# Side-chain swaps in a nanobody against a CHC2 zinc finger protein

A lysine on one of the target's helices offered this nanobody several holds: a backbone to hydrogen-bond with, a long carbon chain to lean against and a charged tip. The target was a CHC2 zinc finger domain-containing protein from Eubacterium callanderi, or possibly one domain of it.

Target sequence: MTTKEKADLIKASLTMRELLGMYGLARNSRHNRIPCPIHDGKDRNFSFTDFGFKCFVCGAEGGLVHFVELYRGLSFEAALEEINGRFRLWEDYPELESVESSRNQHKKDS

Starting nanobody: EVQLQASGGGLVQAGGSLRLSCAASGSIFDDYILAWYRQSPGKERELVAKSAGRFTYDADSVKGRFTISNDAAKNTVDLQMNSLKPEDTAVYYCNARPQGLYGGSYNGDQVWGQGTQVTVSS

All structures and effects described here were predicted by a model, and none was checked in the laboratory. Residues are numbered sequentially along each chain, not by an antibody scheme.

Initially, the nanobody's CDR2 loop lay along the target helix bearing E5, D8, K11 and A12, while CDR3 reached both K11 and the strands around target F51. Each step swapped nanobody residues in the reference, meaning the best design so far, and was judged against it.

## Step 1: Q99N and S105G

In CDR3, Q99 hydrogen-bonded to target D8 and K11, while S105 grazed target F51. With both shortened, the nanobody was predicted to bind far more weakly. No reliable pose emerged, and neither swap could be blamed individually.

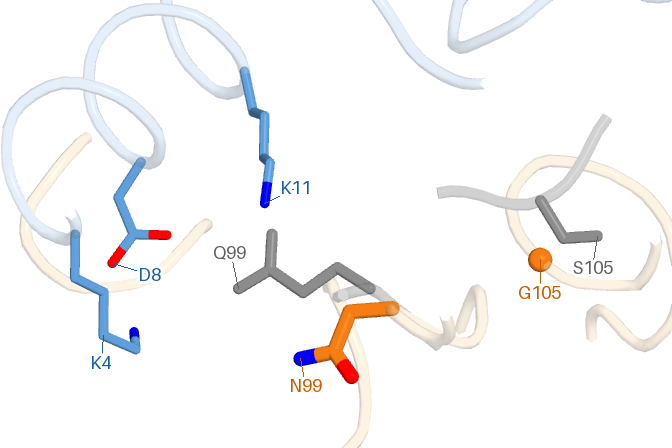
Q99N and S105G on the reference pose near target K4, D8 and K11, with old side chains gray, new ones orange and target residues blue. Throughout, dashed lines are the polar contacts of just the one model drawn; the description keeps to bonds found in a majority of the models.

## Step 2: R54P

R54 in CDR2 formed a salt bridge with target E5. Proline made predicted binding much weaker and left the pose uncertain. Losing the positive charge probably hurt, and the ring may also have strained the loop.

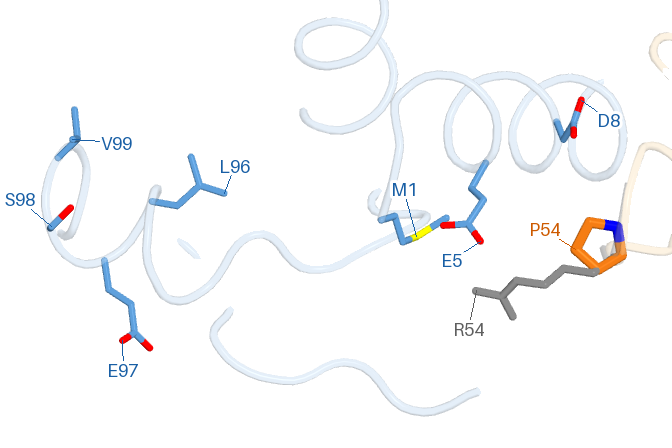
R54P beside target M1, E5 and D8.

## Step 3: K50F and Y57I

CDR2's K50 hydrogen-bonded to the backbone of target K11 and L14, and Y57 brushed target A12. This variant was predicted to bind far more weakly and could not be placed with confidence. Phenylalanine cannot donate those hydrogen bonds, a plausible cause, though Y57I may have contributed.

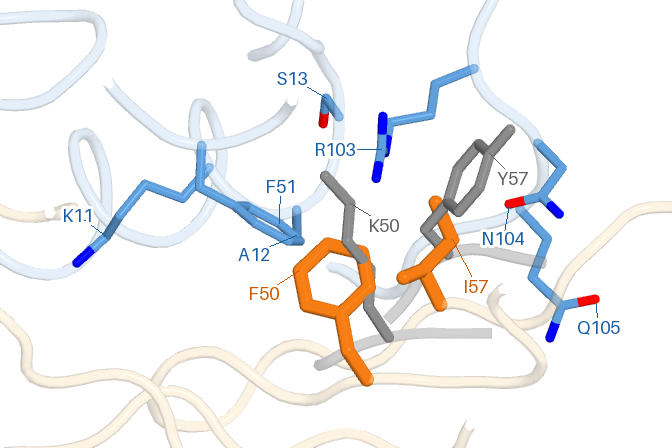
K50F and Y57I near target K11, A12, S13 and F51.

## Step 4: A52E and G103N

A52 in CDR2 rested against target D8 and A12, while G103 in CDR3 skimmed target K11 and G63. Modelled binding weakened sharply, with no dependable pose. Glutamate may have been repelled by D8, but its effect was not isolated.

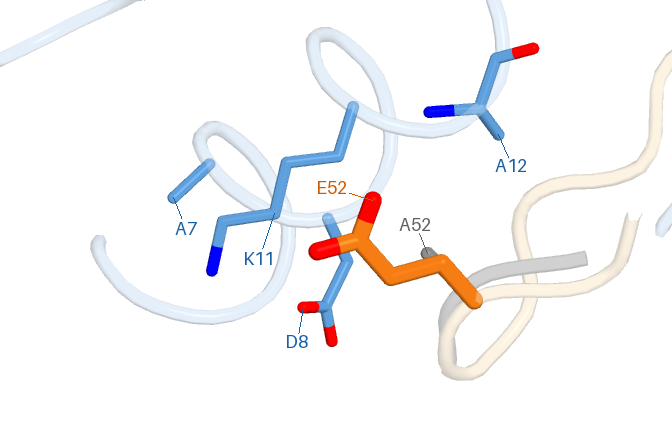
A52E on the reference pose, facing target D8, K11 and A12.

## Step 5: G53H and Y106L

G53 in CDR2 lightly touched target D8. Y106 in CDR3 hydrogen-bonded to target S47 and lay across target F48, T49, F53 and K54. The pair was predicted to bind much more weakly. Its geometry was unresolved, but leucine lacks tyrosine's hydroxyl and flat ring, and histidine could have crowded the CDR2 turn.

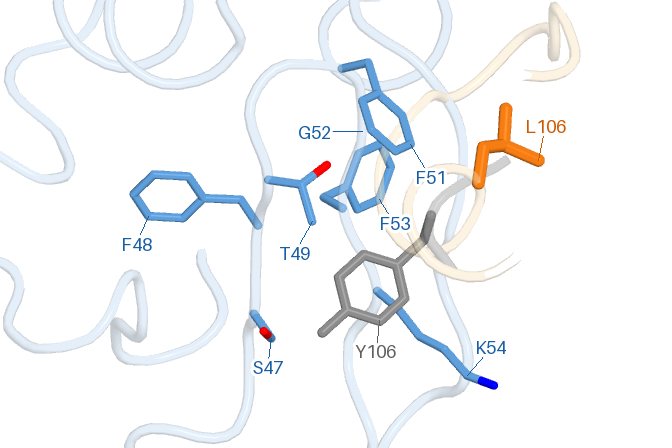
Y106L on the reference pose, over target S47, T49, F53 and K54.

## Step 6: Y57E and Q99W

Y57 sat at the edge of target A12, and Q99 bonded to target D8 and K11. A large loss of predicted binding followed, without a trustworthy pose. Tryptophan may have been too bulky for the amide's place, and glutamate added a charge of unknown effect.

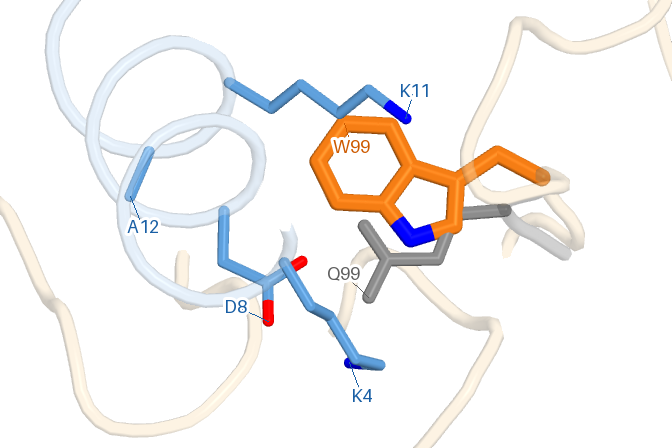
Q99W beside target K4, D8, K11 and A12.

## Step 7: S105G

S105, in marginal contact with target F51, was now swapped alone. Predicted binding was essentially unchanged, so the starting design remained the reference. Glycine made only glancing contacts with target F51, G52, G62 and G63. The loss in step 1 therefore seemed to require Q99N.

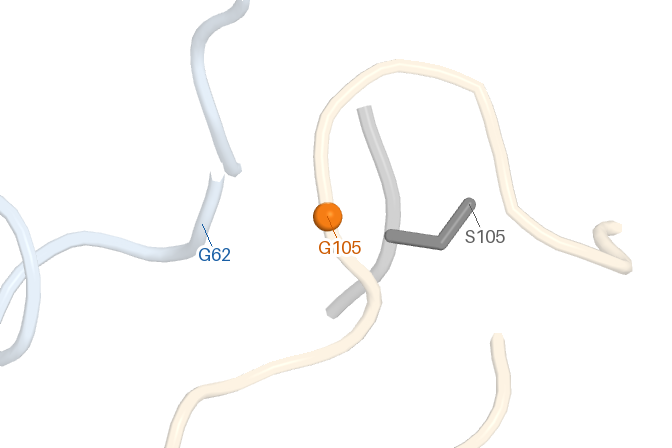
S105G near target G62.

## Step 8: S105G and Y106R

The same glycine swap accompanied the replacement of Y106, which covered the target strands around S47. The variant was predicted to bind more weakly, and its placement was unclear. Since S105G alone was neutral, arginine was the likely cause, perhaps because a flexible, charged chain could not cover the strands as a ring did.

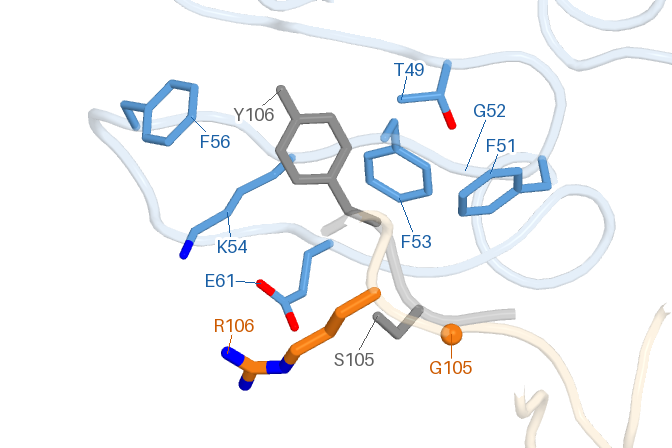
Y106R and S105G on the reference pose, near target T49, F51, F53 and K54.

## Step 9: A52V and G104S

A52 lay against target D8 and A12, and G104 in CDR3 just reached target G62 and G63. This design was predicted to bind more tightly and became the reference. V52 added packing against target K11, which nanobody I33 gave up, while S104 only grazed G62. Valine may have filled the space beside the helix better, although neither swap was tried alone.

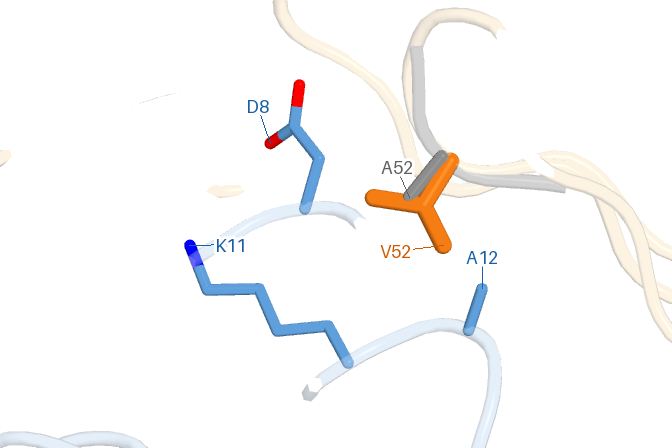
A52V against target D8, K11 and A12.

## Step 10: R54F

R54 still paired with target E5. With phenylalanine there, the nanobody was expected to bind far more weakly. F54 found no lasting partner, and nanobody F55 lost contact with target Y93. Gains elsewhere, including a hydrogen bond from framework Y37 to target D50, did not compensate. Together with R54P, this suggested that the salt bridge mattered.

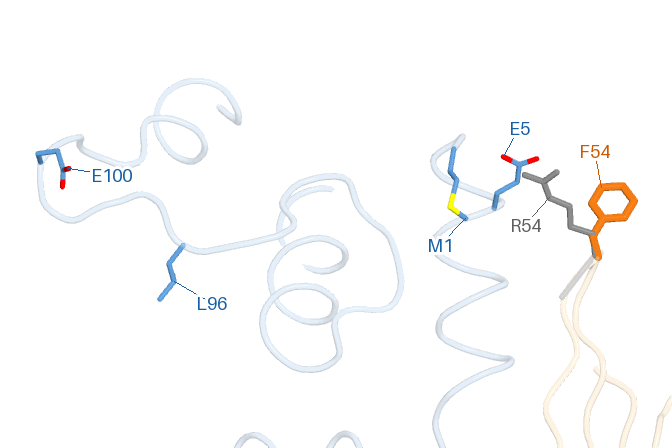
R54F near target M1, E5 and L96.

## Step 11: Q99W

In this reference, Q99 hydrogen-bonded to target K11. Tryptophan alone weakened predicted binding greatly and gave no credible pose. The space beside K11 probably could not accommodate so large a ring.

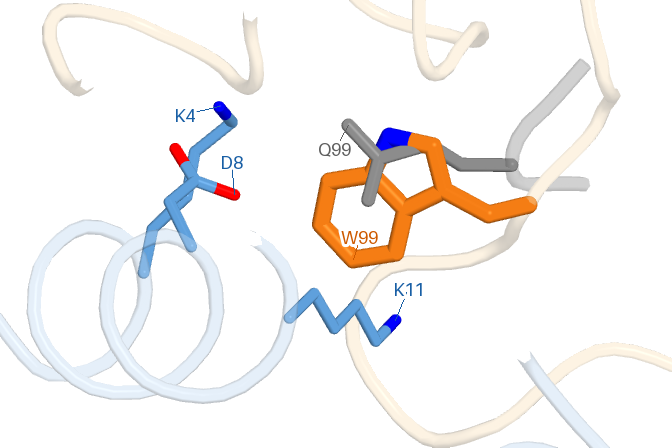
Q99W next to target K4, D8 and K11.

## Step 12: V52P and G53R

V52 nestled against target D8, K11 and A12, with G53 just reaching D8. The result was predicted to bind far more weakly, in no well-defined orientation. Adding proline and removing glycine both restrict a backbone, so either might have distorted CDR2.

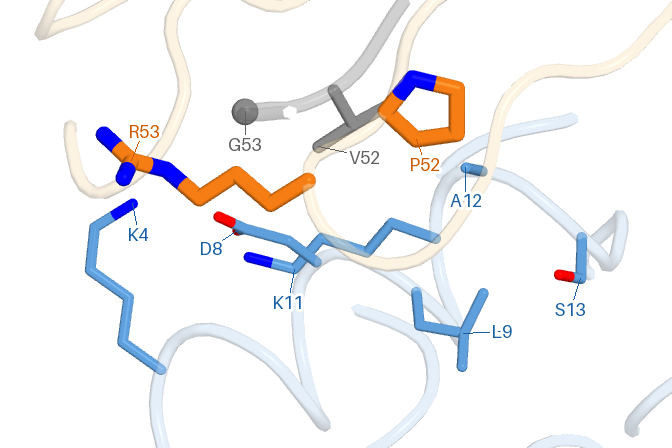
V52P and G53R on the reference pose, along target D8, K11 and A12.

## Step 13: Q99N and S105G

The swaps of step 1 returned, now alongside V52 and S104. Here Q99 bonded to target K11, and S105 skirted target F51, G52, G62 and G63. Predicted binding tightened, and both swaps entered the reference.

N99 hydrogen-bonded to both D8 and K11, while G105 stayed peripheral. Elsewhere in the nanobody, G100 gained a backbone bond to target K11, K50 met target F51, and F55 lost target Y93. The earlier swaps may have repositioned CDR3 so that a shorter amide fitted, but contacts alone did not explain the reversal.

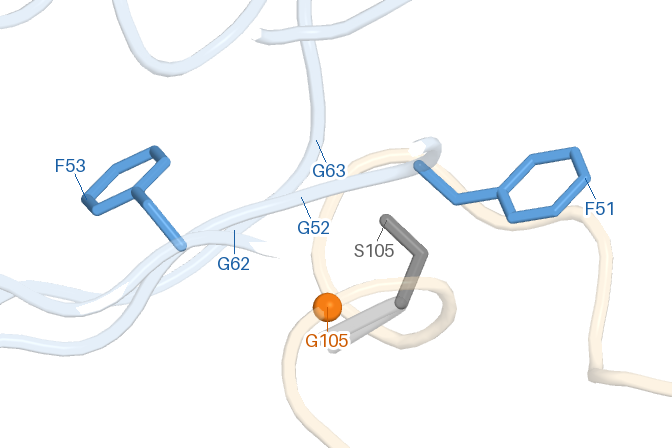
S105G near target F51, G52, G62 and G63.

## Step 14: Y57K

Y57 in CDR2 made only a faint contact with target A12. The lysine variant was predicted to bind more tightly and was carried forward. K57 packed against target S13, and nanobody K50 added a hydrogen bond to the backbone of A12. Nanobody F55 regained target Y93 while leaving target M1. A flexible, positive side chain may suit this end of the helix, where backbone carbonyls tend to be exposed.

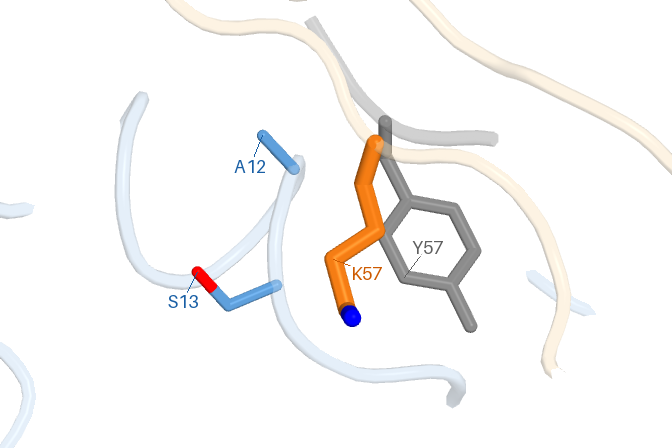
Y57K beside target A12 and S13.

## Step 15: I28T and R97V

I28 in CDR1 had no persistent target contact, whereas R97 in CDR3 leaned on target F51. Modelled binding stayed about the same, and the reference was kept. T28 remained uninvolved and V97 scarcely reached F51, suggesting that arginine's packing contributed little.

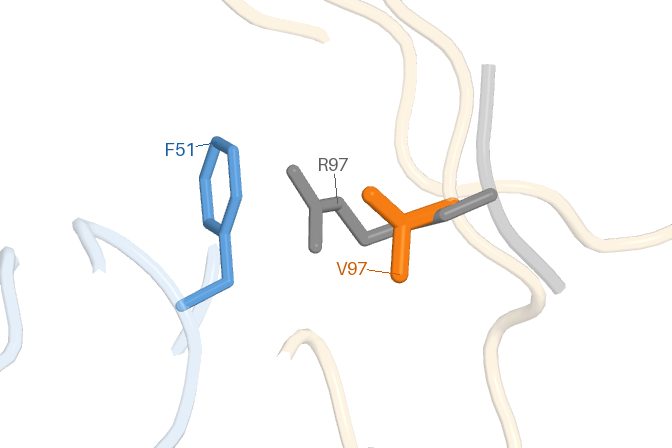
R97V next to target F51.

## Step 16: K50Q and F55Q

K50 bonded to the backbone of target K11, A12 and L14. F55, also in CDR2, lay among target E5, D8, L9 and Y93. With glutamine at both positions, the design was predicted to bind far more weakly and had no convincing pose. Losing lysine's charged donor, the aromatic packing or both could account for this.

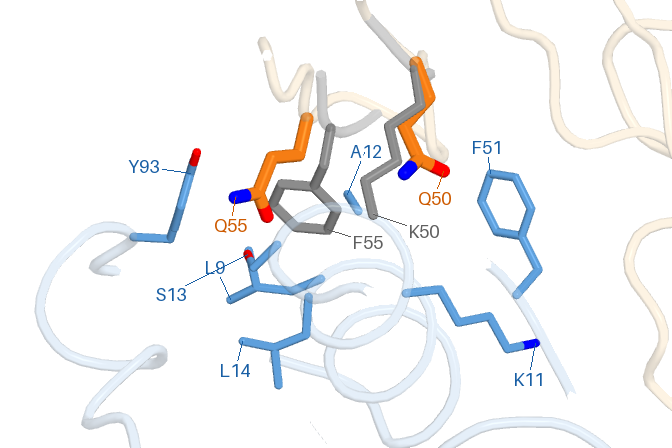
F55Q and K50Q on the reference pose, near target L9, K11, A12, L14 and Y93.

## Step 17: K57L and Y106H

K57 rested on target S13, and Y106 spanned the target strands while bonding to S47. Predicted binding fell steeply, leaving the new contacts unknown. Histidine may have been too short to replace tyrosine, though leucine also removed a possibly useful charge.

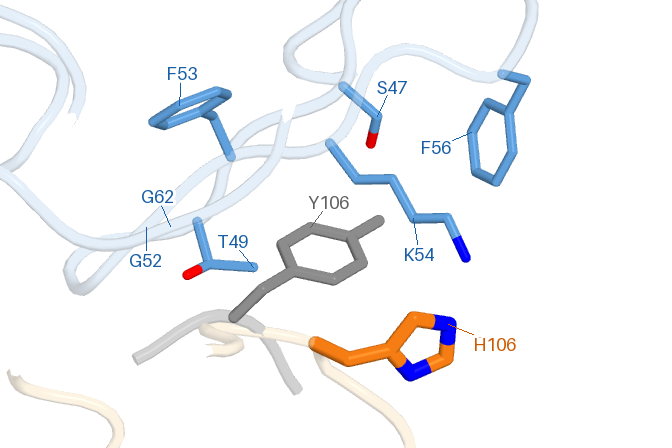
Y106H near target S47, T49, F53 and K54.

## Step 18: G103P

G103 in CDR3 only brushed target G62 and G63. Proline made no appreciable difference to predicted binding and was not adopted. It had no stable target contact, so this part of the loop apparently tolerated stiffening without benefiting.

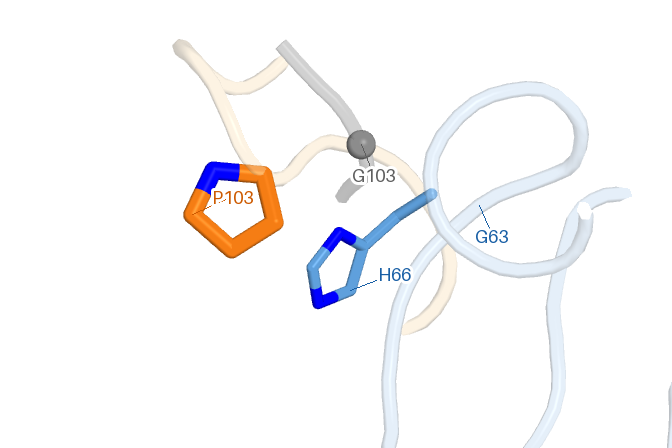
G103P near target G63 and H66.

## The design with A52V, Y57K, Q99N, G104S and S105G

The best design was the reference reached in step 14. It had a confidently modelled interface and was predicted to bind far more tightly than the starting nanobody.

Final nanobody: EVQLQASGGGLVQAGGSLRLSCAASGSIFDDYILAWYRQSPGKERELVAKSVGRFTKDADSVKGRFTISNDAAKNTVDLQMNSLKPEDTAVYYCNARPNGLYGSGYNGDQVWGQGTQVTVSS

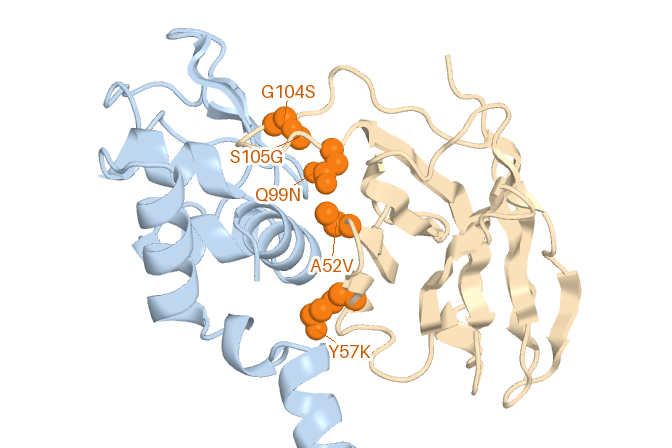
The whole final complex, with the target pale blue, the nanobody pale orange and the swapped side chains as orange spheres.

## What this target wants from a binder

Along the target helix, the predictions favored a CDR2 that combined positive charge with close packing. Nanobody K50 bonded to the target backbone, R54 paired with target E5, and K57 lay against target S13. Compact V52 and aromatic F55 supplied the packing, although the roles of positions 50, 52 and 55 were inferred only from paired swaps.

In CDR3, they favored tyrosine at 106 across the target strands and an amide at 99 facing target D8 and K11. Asparagine there, paired with G105, helped only once V52 and S104 were present, so a rejected swap can merit another try after its surroundings change. Nanobody positions 97 and 103 appeared more forgiving.

The predictions argued against removing the charge at nanobody position 54 or placing a bulky ring at 99. Less directly, they also disfavored replacing K50, G53, F55 or Y106, and putting an acid or proline at 52.